Interviewer: The target is a bacterial short chain dehydrogenase: MSKAGEKVALITGGSSGIGLATAKKLSALGYTVVISGRDLAKLEEAKKEFPASALLPFLIPADVSEEQQVKQLVEETISKFGRIDLVFAAAGVSMRAPFEESKIDAIEQLMKVNFFGVLYLLHHVLPFLKKTKGSFVAMSSLTGKRGVPEYSIYGASKFAIQGLLDSVRMEVDRDGVHIGVISTGFIDTPLRQRILGGDGKVLDKNPVLPFRLWPLEKCMEVVMKVITKRQRDAIFPGFIRPLLGFDPINFGRMGDRYLKKRFGYQK

The starting nanobody, numbered sequentially along its chain, is: QLQLVESGGGLVQAGGSMRLSCAASGFTHGFPMGWHRQAPGKQRELVAKIGSYRSQIDDSVKGRFTISRDNTKNTVYLQMNSLKVEDTAVYYCAAVALEKGEVKDYWGQGTQVTVSS

Here is the predicted structure of the unmutated complex.
């Protein structure tokens, strides 16, 4: 028997970081929450972070880089709840390496997770979001707005997300579907502690960032506004927005000079 | 201001029935609510919880207790039937809220339920 009236949220990358924080906040707003990730044991651990009186999230393990697993994830969610009102795409991997040190198989795998994982999810959920006039919100990055040294592959995947979602937004606006993109700097989460090198392996030591790590809770204020206010696009931290607006005026040359200095590529 | 006010506790004979109520104020609609209990010398344990429409009931009281909700009054009810002496405990209402960016349980003061043999 279907349960009427309760909104359903499906969250990928839901076992940690921004995905888990979002899942908990949506539960407090009365959503039925489905969290997904590759590792069932980590999903079970994440379930324990929900308040004692919260309805427990439903757990569906899935690897977003595998289209059939994403198809199954969506089908299982619909089979259980009959609707999807919100999708939050937070699954992803981070990579930092000079481009020439990046192995092709690592590049391809990053694109499968970061870009195709979002694409597969959008493709399979969109018919259901049309029925509920729901939302699709994806995590991107400031490196998806402007190129940054050593983040060429990661940034490319985030640029691709932005481009995909900007186009689809215009196609589905008339259906009442909300498409949101959230572009952040470096956020202090466990996911940021697991950065891949060019060979696709987790780095032994996290590299020294030339930029500040921002608190998760400040990021979550932006995330929740995008969700609750159905905002089109958000940047965190916000003071970066005007800098991105001015960057193209000199074809990015001043921004290039600044970033080259910060990453040690100046001459 | 977030408030939870429990009512309906007291003394009841084994085999009897009792209904607890919890009125919530200052919470957003649809927030999860629940009942927990703590018997003397024991840890607080979940009894039942409810979102807007879905509920979850602990196996130890399934078939005897039911939880329901009046969303227009933000009030949750725990109907307790076929009461046993081991149901004797302080029963706490709880609600989940998002406050200052944190998601956590808020607790009522508790109401005593005593089941006599």
């Amino acid at each position: 028997m279907s349960k009427a009236g309760e909104k359903v949220a499906l969250i990928t990358g839901g076992s940690s970081g921004i995905g888990l924080a979002t899942a908990k906040k949506l539960s407090a707003l009365g959503y039925t929450v489905v969290i997904s990730g590759r590792d069932l044991a980590k999903l079970e651990e994440a379930k324990k972070e929900f308040p004692a009186s919260a309805l427990l999230p439903f757990l569906i393990p899935a690897d977003v880089s595998e289209e059939q697993q994403v198809k199954q994830l969506v089908e299982e969610t619909i089979s259980k709840f009959g609707r999807i009102d919100l999708v939050f795409a937070a699954a992803g991997v981070s990579m930092r390496a000079p481009f020439e040190e990046s192995k092709i198989d690592a590049i391809e795998q990053l694109m499968k997770v970061n870009f195709f994982g979002v694409l597969y999810l959008l493709h399979h959920v969109l018919p259901f979001l049309k029925k509920t006039k729901g939302s699709f919100v994806a995590m991107s990055s400031l490196t998806g707005k402007r190129g940054v040294p050593e983040y060429s592959i990661y940034g490319a995947s985030k640029f691709a997300i932005q481009g995909l979602l900007d186009s689809v937004r215009m196609e589905v606006d008339r259906d009442g579907v909300h498409i949101g993109v959230i572009s952040t700097g470096f956020i202090d989460t466990p996911l940021r502690q697991r950065i891949l090198g060019g060979d696709g392996k987790v780095l032994d030591k996290n590299p020294v960032l030339p930029f500040r790590l921002w608190p998760l809770e400040k990021c979550m204020e932006v995330v929740m506004k995008v969700i609750t206010k159905r905002q089109r696009d958000a940047i965190f931290p916000g003071f970066i927005r005007p800098l991105l607006g001015f960057d193209p005026i000199n074809f990015g040359r001043m921004g290039d000079r600044y970033l080259k200095k910060r990453f040690g590529y100046q001459k | 201001q977030l408030q939870l006010v429990e009512s309906g506790g007291g003394l009841v004979q084994a085999g009897g029935s009792m209904r607890l109520s919890c009125a919530a104020s200052g919470f957003t609609h649809g927030f999860p609510m629940g009942w927990h209990r703590q018997a003397p010398g024991k840890q607080r344990e979940l009894v039942a919880k409810i979102g807007s429409y879905r509920s979850q009931i602990d196996d130890s009281v399934k078939g005897r207790f039911t939880i329901s909700r009046d969303n227009t009054k933000n009030t949750v009810y725990l109907q307790m039937n076929s009461l046993k002496v081991e149901d004797t405990a302080v029963y706490y209402c709880a609600a989940v809220a998002l406050e200052k960016g944190e998601v956590k349980d808020y607790w009522g003061q508790g109401t005593q339920v005593t089941v006599s043999s």

Designer: The structures and binding effects described here, however plausible, are computed rather than measured.

Interviewer: What does R54H, in the binder's CDR2, do?

Designer: It is predicted to impair binding severely. R54 forms a salt bridge with target E6, hydrogen-bonds to target T32 and rests against T32 and L55. With histidine, the binder cannot be placed reliably on the target. The shorter, mostly neutral side chain probably cannot replace arginine's reach and charge. The starting design remains the current lead.

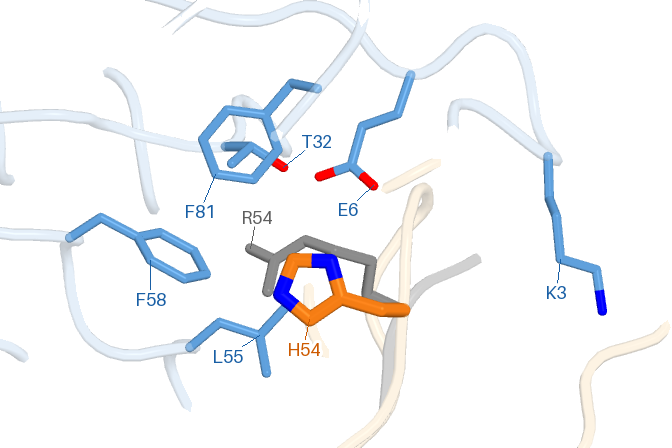
Binder edit R54H with target E6, T32 and L55, showing the old side chain in gray, the new one in orange and target residues in blue. Each close-up shows one of several predicted models, with close polar atoms joined by dashes; only those that persist from model to model count as bonds in the text.

Interviewer: And D105E, in CDR3?

Designer: That is a predicted gain, and the variant becomes the current lead. Aspartate contacts the target loop at P51, A52 and S53. Glutamate gives up the A52 contacts, but still lies against P51 and hydrogen-bonds to the backbone and side chain of S53. Its extra length may let the same charge meet S53 more comfortably.

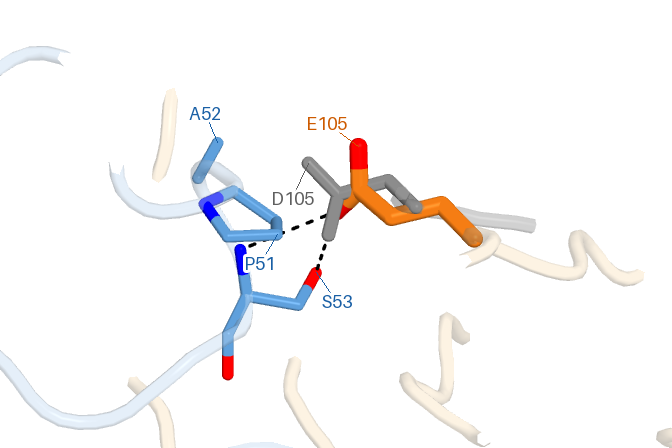
Binder edit D105E with target P51, A52 and S53.

Interviewer: How about G30N in CDR1 together with V103I in CDR3?

Designer: The pair is expected to help, and both edits are carried forward. Binder residue 30 only grazes target L29 and G30, before and after. Isoleucine sits where valine does, against target K24, K25, A28 and P51, and may better fill the space among their nonpolar parts. Elsewhere, binder P32 gains contact with target G30, while binder E105 loses a hydrogen bond to target S53. Neither edit can be credited alone.

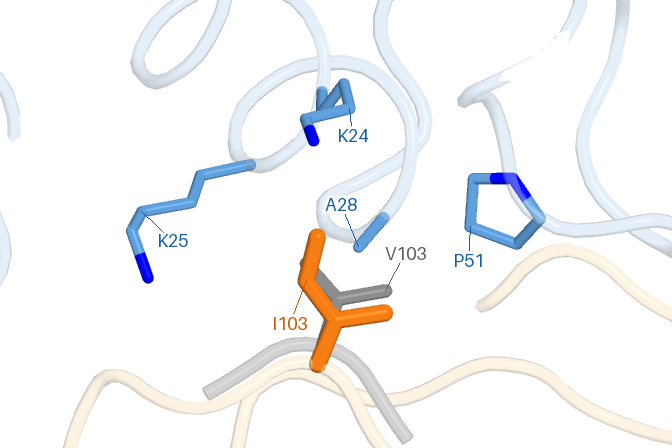
Binder edit V103I with target K24, K25, A28 and P51.

Interviewer: What happens with Y53R, in CDR2?

Designer: It scores about level with the current lead and is not kept. Tyrosine lies against target G5 and E6, with a backbone hydrogen bond to E6, whereas arginine hardly reaches E6. Those tyrosine contacts appear dispensable, and the nearby acid yields no new salt bridge.

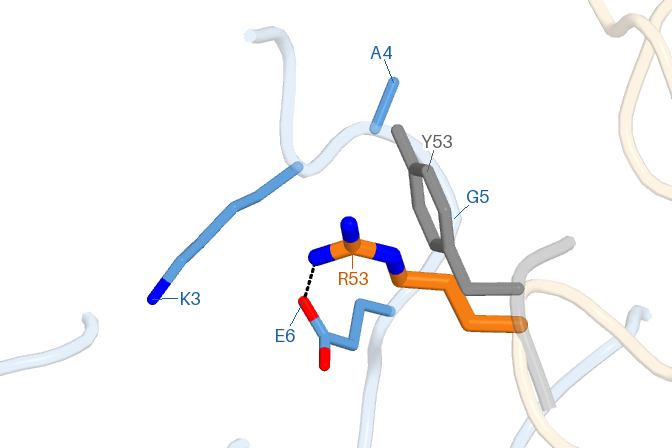
Binder edit Y53R with target K3, A4, G5 and E6.

Interviewer: And A94M, at the base of CDR3?

Designer: A large predicted loss, so alanine stays. Alanine just brushes target S53, while methionine presses against both A52 and S53. Despite the added contact, its bulk may crowd a target loop that the binder already holds through hydrogen bonds.

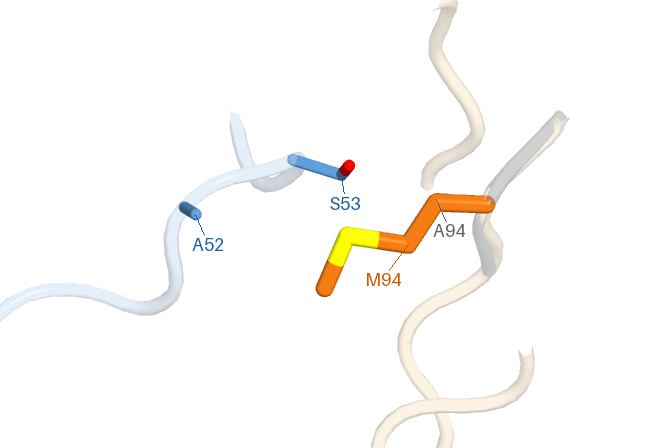
Binder edit A94M with target A52 and S53.

Interviewer: What about A97T, further along CDR3?

Designer: Predicted binding is essentially unchanged, and the current lead stands. Either residue only skims target A28, so threonine's hydroxyl and extra bulk seem to find little use.

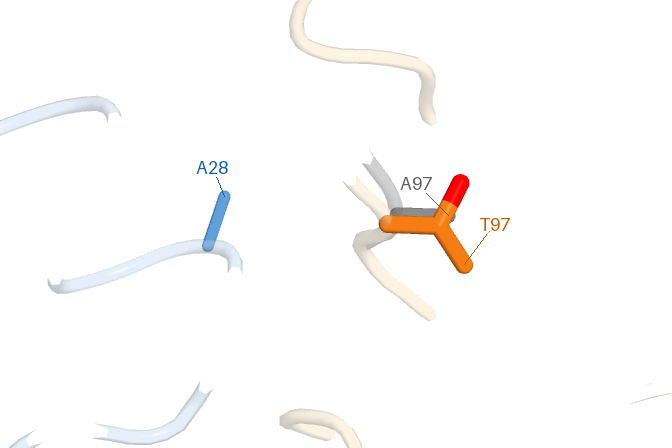
Binder edit A97T with target A28.

Interviewer: How does P32Y in CDR1 fare alongside K49W in the framework?

Designer: The variant scores far below the current lead and is dropped. P32 nestles against target A28, G30 and A54. K49 hydrogen-bonds to the target backbone at A52 and A54 and lies along S53, A54 and L55. With both aromatics in place, no dependable bound arrangement emerges. The rings may be too bulky, and tryptophan lacks lysine's flexible amine, but either edit or both could be responsible.

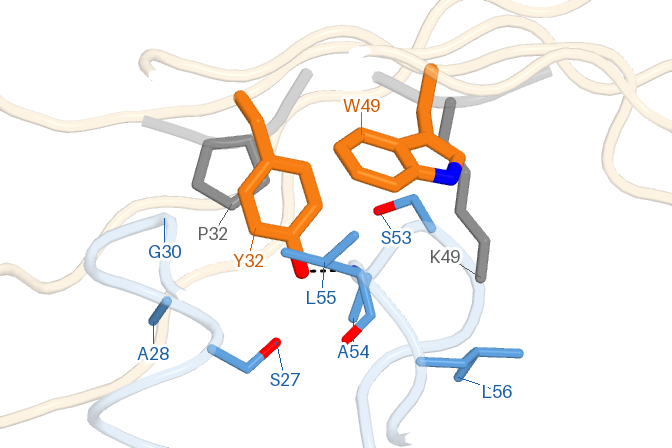
Binder edits P32Y and K49W with target A28, G30, S53, A54 and L55.

Interviewer: And H29S in CDR1, combined with A97T?

Designer: By the score it is roughly a tie, so neither is adopted. Binder position 29 has no lasting contact as histidine or serine, and position 97 stays at the fringe of target A28. Binder Q56 picks up contact with target L56, and binder E105 regains its hydrogen bond to target S53, without evident benefit.

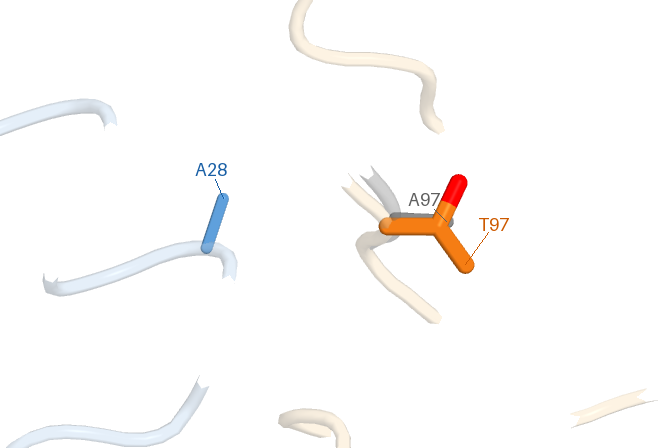
Binder edit A97T beside target A28.

Interviewer: What does F31N, in CDR1, do?

Designer: It is predicted to improve binding, and this variant becomes the current lead. Phenylalanine and asparagine both make only glancing contact with target A28. Binder E105 recovers its hydrogen bond to target S53, while binder R54 loses a backbone hydrogen bond to target E6. The S53 bond also returns in the previous, neutral variant, so the contacts do not really explain this gain.

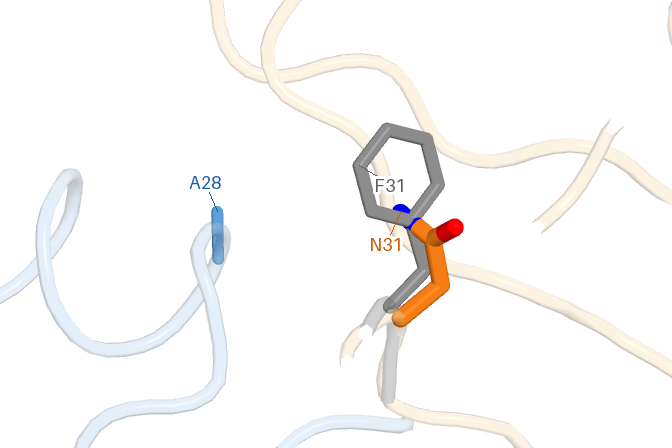
Binder edit F31N with target A28.

Interviewer: E102R reverses a charge in CDR3. What follows?

Designer: No appreciable change in predicted binding, so glutamate stays. It scarcely meets target K25, whereas arginine reaches target E217 and forms a salt bridge. An exposed ion pair often does little more than repay the cost of displacing water, which may apply here.

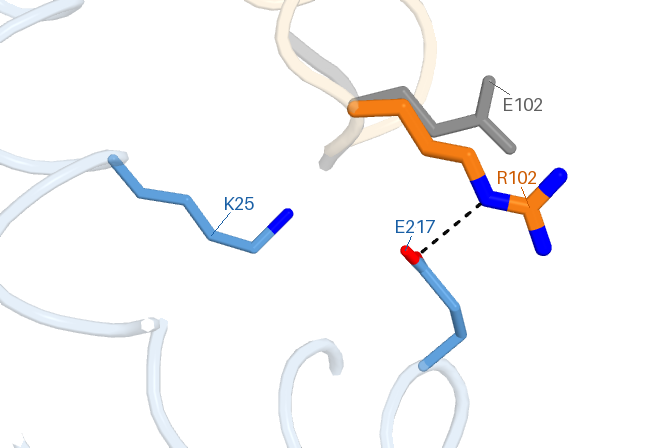
Binder edit E102R with target K25 and E217.

Interviewer: How about Y53S with A97T?

Designer: Together they are expected neither to help nor to hurt, and are left out. In the current lead, Y53 hydrogen-bonds to the backbone of target A4 and leans on G5 and E6. Serine keeps only a faint contact with E6, and binder R54 loses its salt bridge to that residue. Threonine, like alanine, just grazes target A28. The tie suggests that R54 offers more than that salt bridge alone.

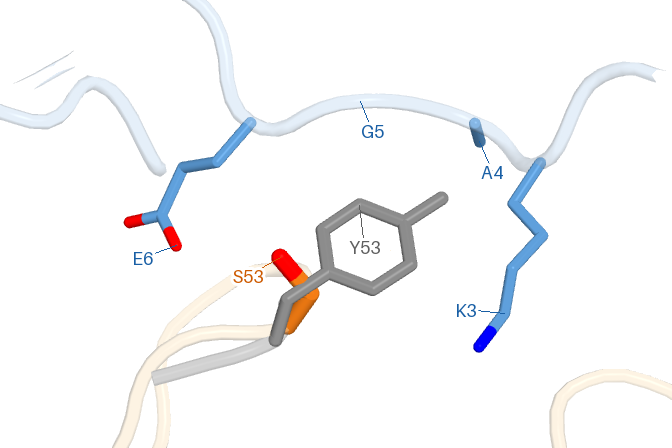
Binder edit Y53S with target A4, G5 and E6.

Interviewer: And Y53R, now that N31 is in place?

Designer: It again scores about even, and the current lead is retained. Arginine gives up the hydrogen bond to target A4 and only brushes G5 and E6, further suggesting that these contacts contribute little.

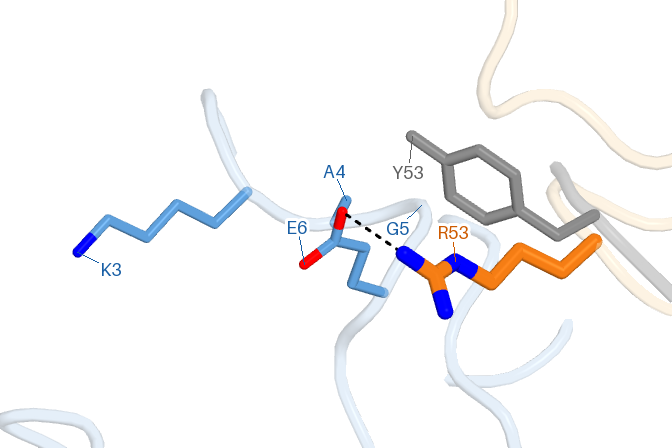
Binder edit Y53R beside target K3, A4, G5 and E6.

Interviewer: What about V96P, in CDR3?

Designer: That variant is inferior by the score, so valine stays. Both residues sit against target A28, P51 and S53, and binder A94 even gains a backbone hydrogen bond to S53. The contacts do not account for the loss. Proline restricts the backbone and removes an amide hydrogen, which may strain CDR3.

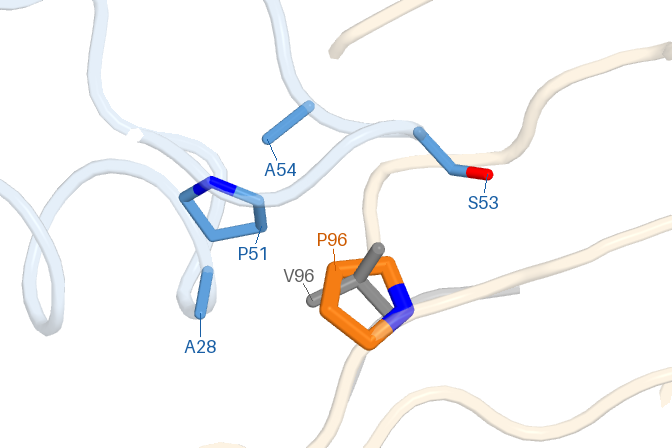
Binder edit V96P with target A28, P51, S53 and A54.

Interviewer: And Y53I?

Designer: It is predicted to leave binding much as it is, and is not kept. Isoleucine loses tyrosine's hydrogen bond to target A4 but still touches G5, and both it and binder R54 gain backbone hydrogen bonds to target E6. The position seems to accept quite different side chains.

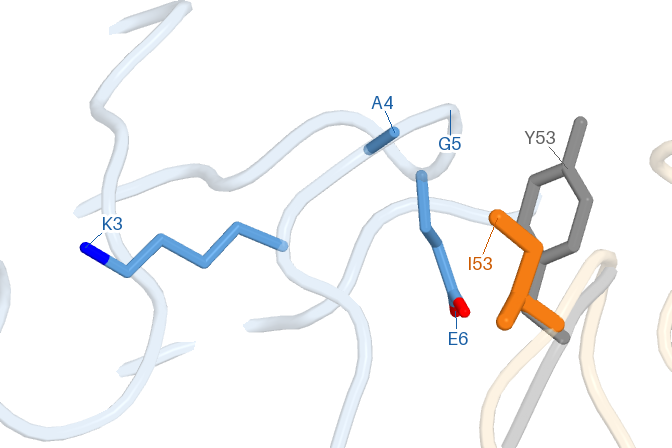
Binder edit Y53I with target A4, G5 and E6.

Interviewer: Which design comes out best overall?

Designer: The one carrying G30N, F31N, V103I and D105E. It scores far above the start, and its interface is predicted with confidence. Its sequence is: QLQLVESGGGLVQAGGSMRLSCAASGFTHNNPMGWHRQAPGKQRELVAKIGSYRSQIDDSVKGRFTISRDNTKNTVYLQMNSLKVEDTAVYYCAAVALEKGEIKEYWGQGTQVTVSS

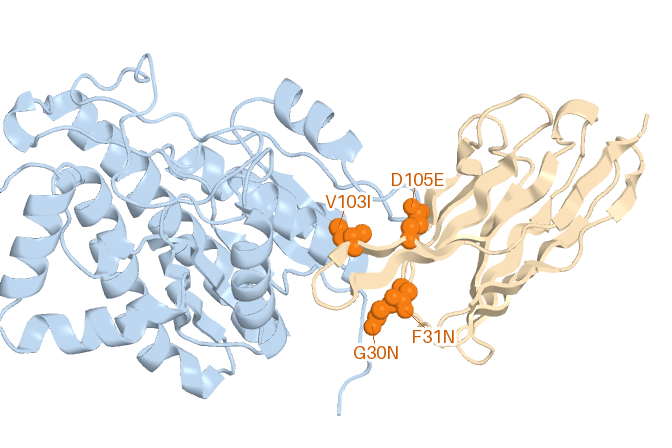
The whole final complex, with the target in pale blue, the binder in pale orange and side chains that differ from the start as orange spheres.

Interviewer: So what does this target want from a binder?

Designer: The predictions favor hydrogen-bonding partners for the target loop from A52 to L56, supplied by binder H36, K49, Q56 and E105, with glutamate preferred over aspartate at 105. They favor compact or aliphatic side chains against the target helix from K24 to L29 and the neighboring P51: binder P32, V96, L98 and I103, although isoleucine's gain appears only together with N30. Binder position 54, facing target E6 and T32, does far better with arginine than histidine, and position 31 does better with asparagine than phenylalanine, for unclear reasons.

On the binder, the predictions argue against methionine's bulk at 94, proline at 96 and the pairing of large aromatics at 32 and 49. The edits at 29, 53, 97 and 102 make little difference, even when one adds a salt bridge, so an extra contact alone is no reason to expect tighter binding.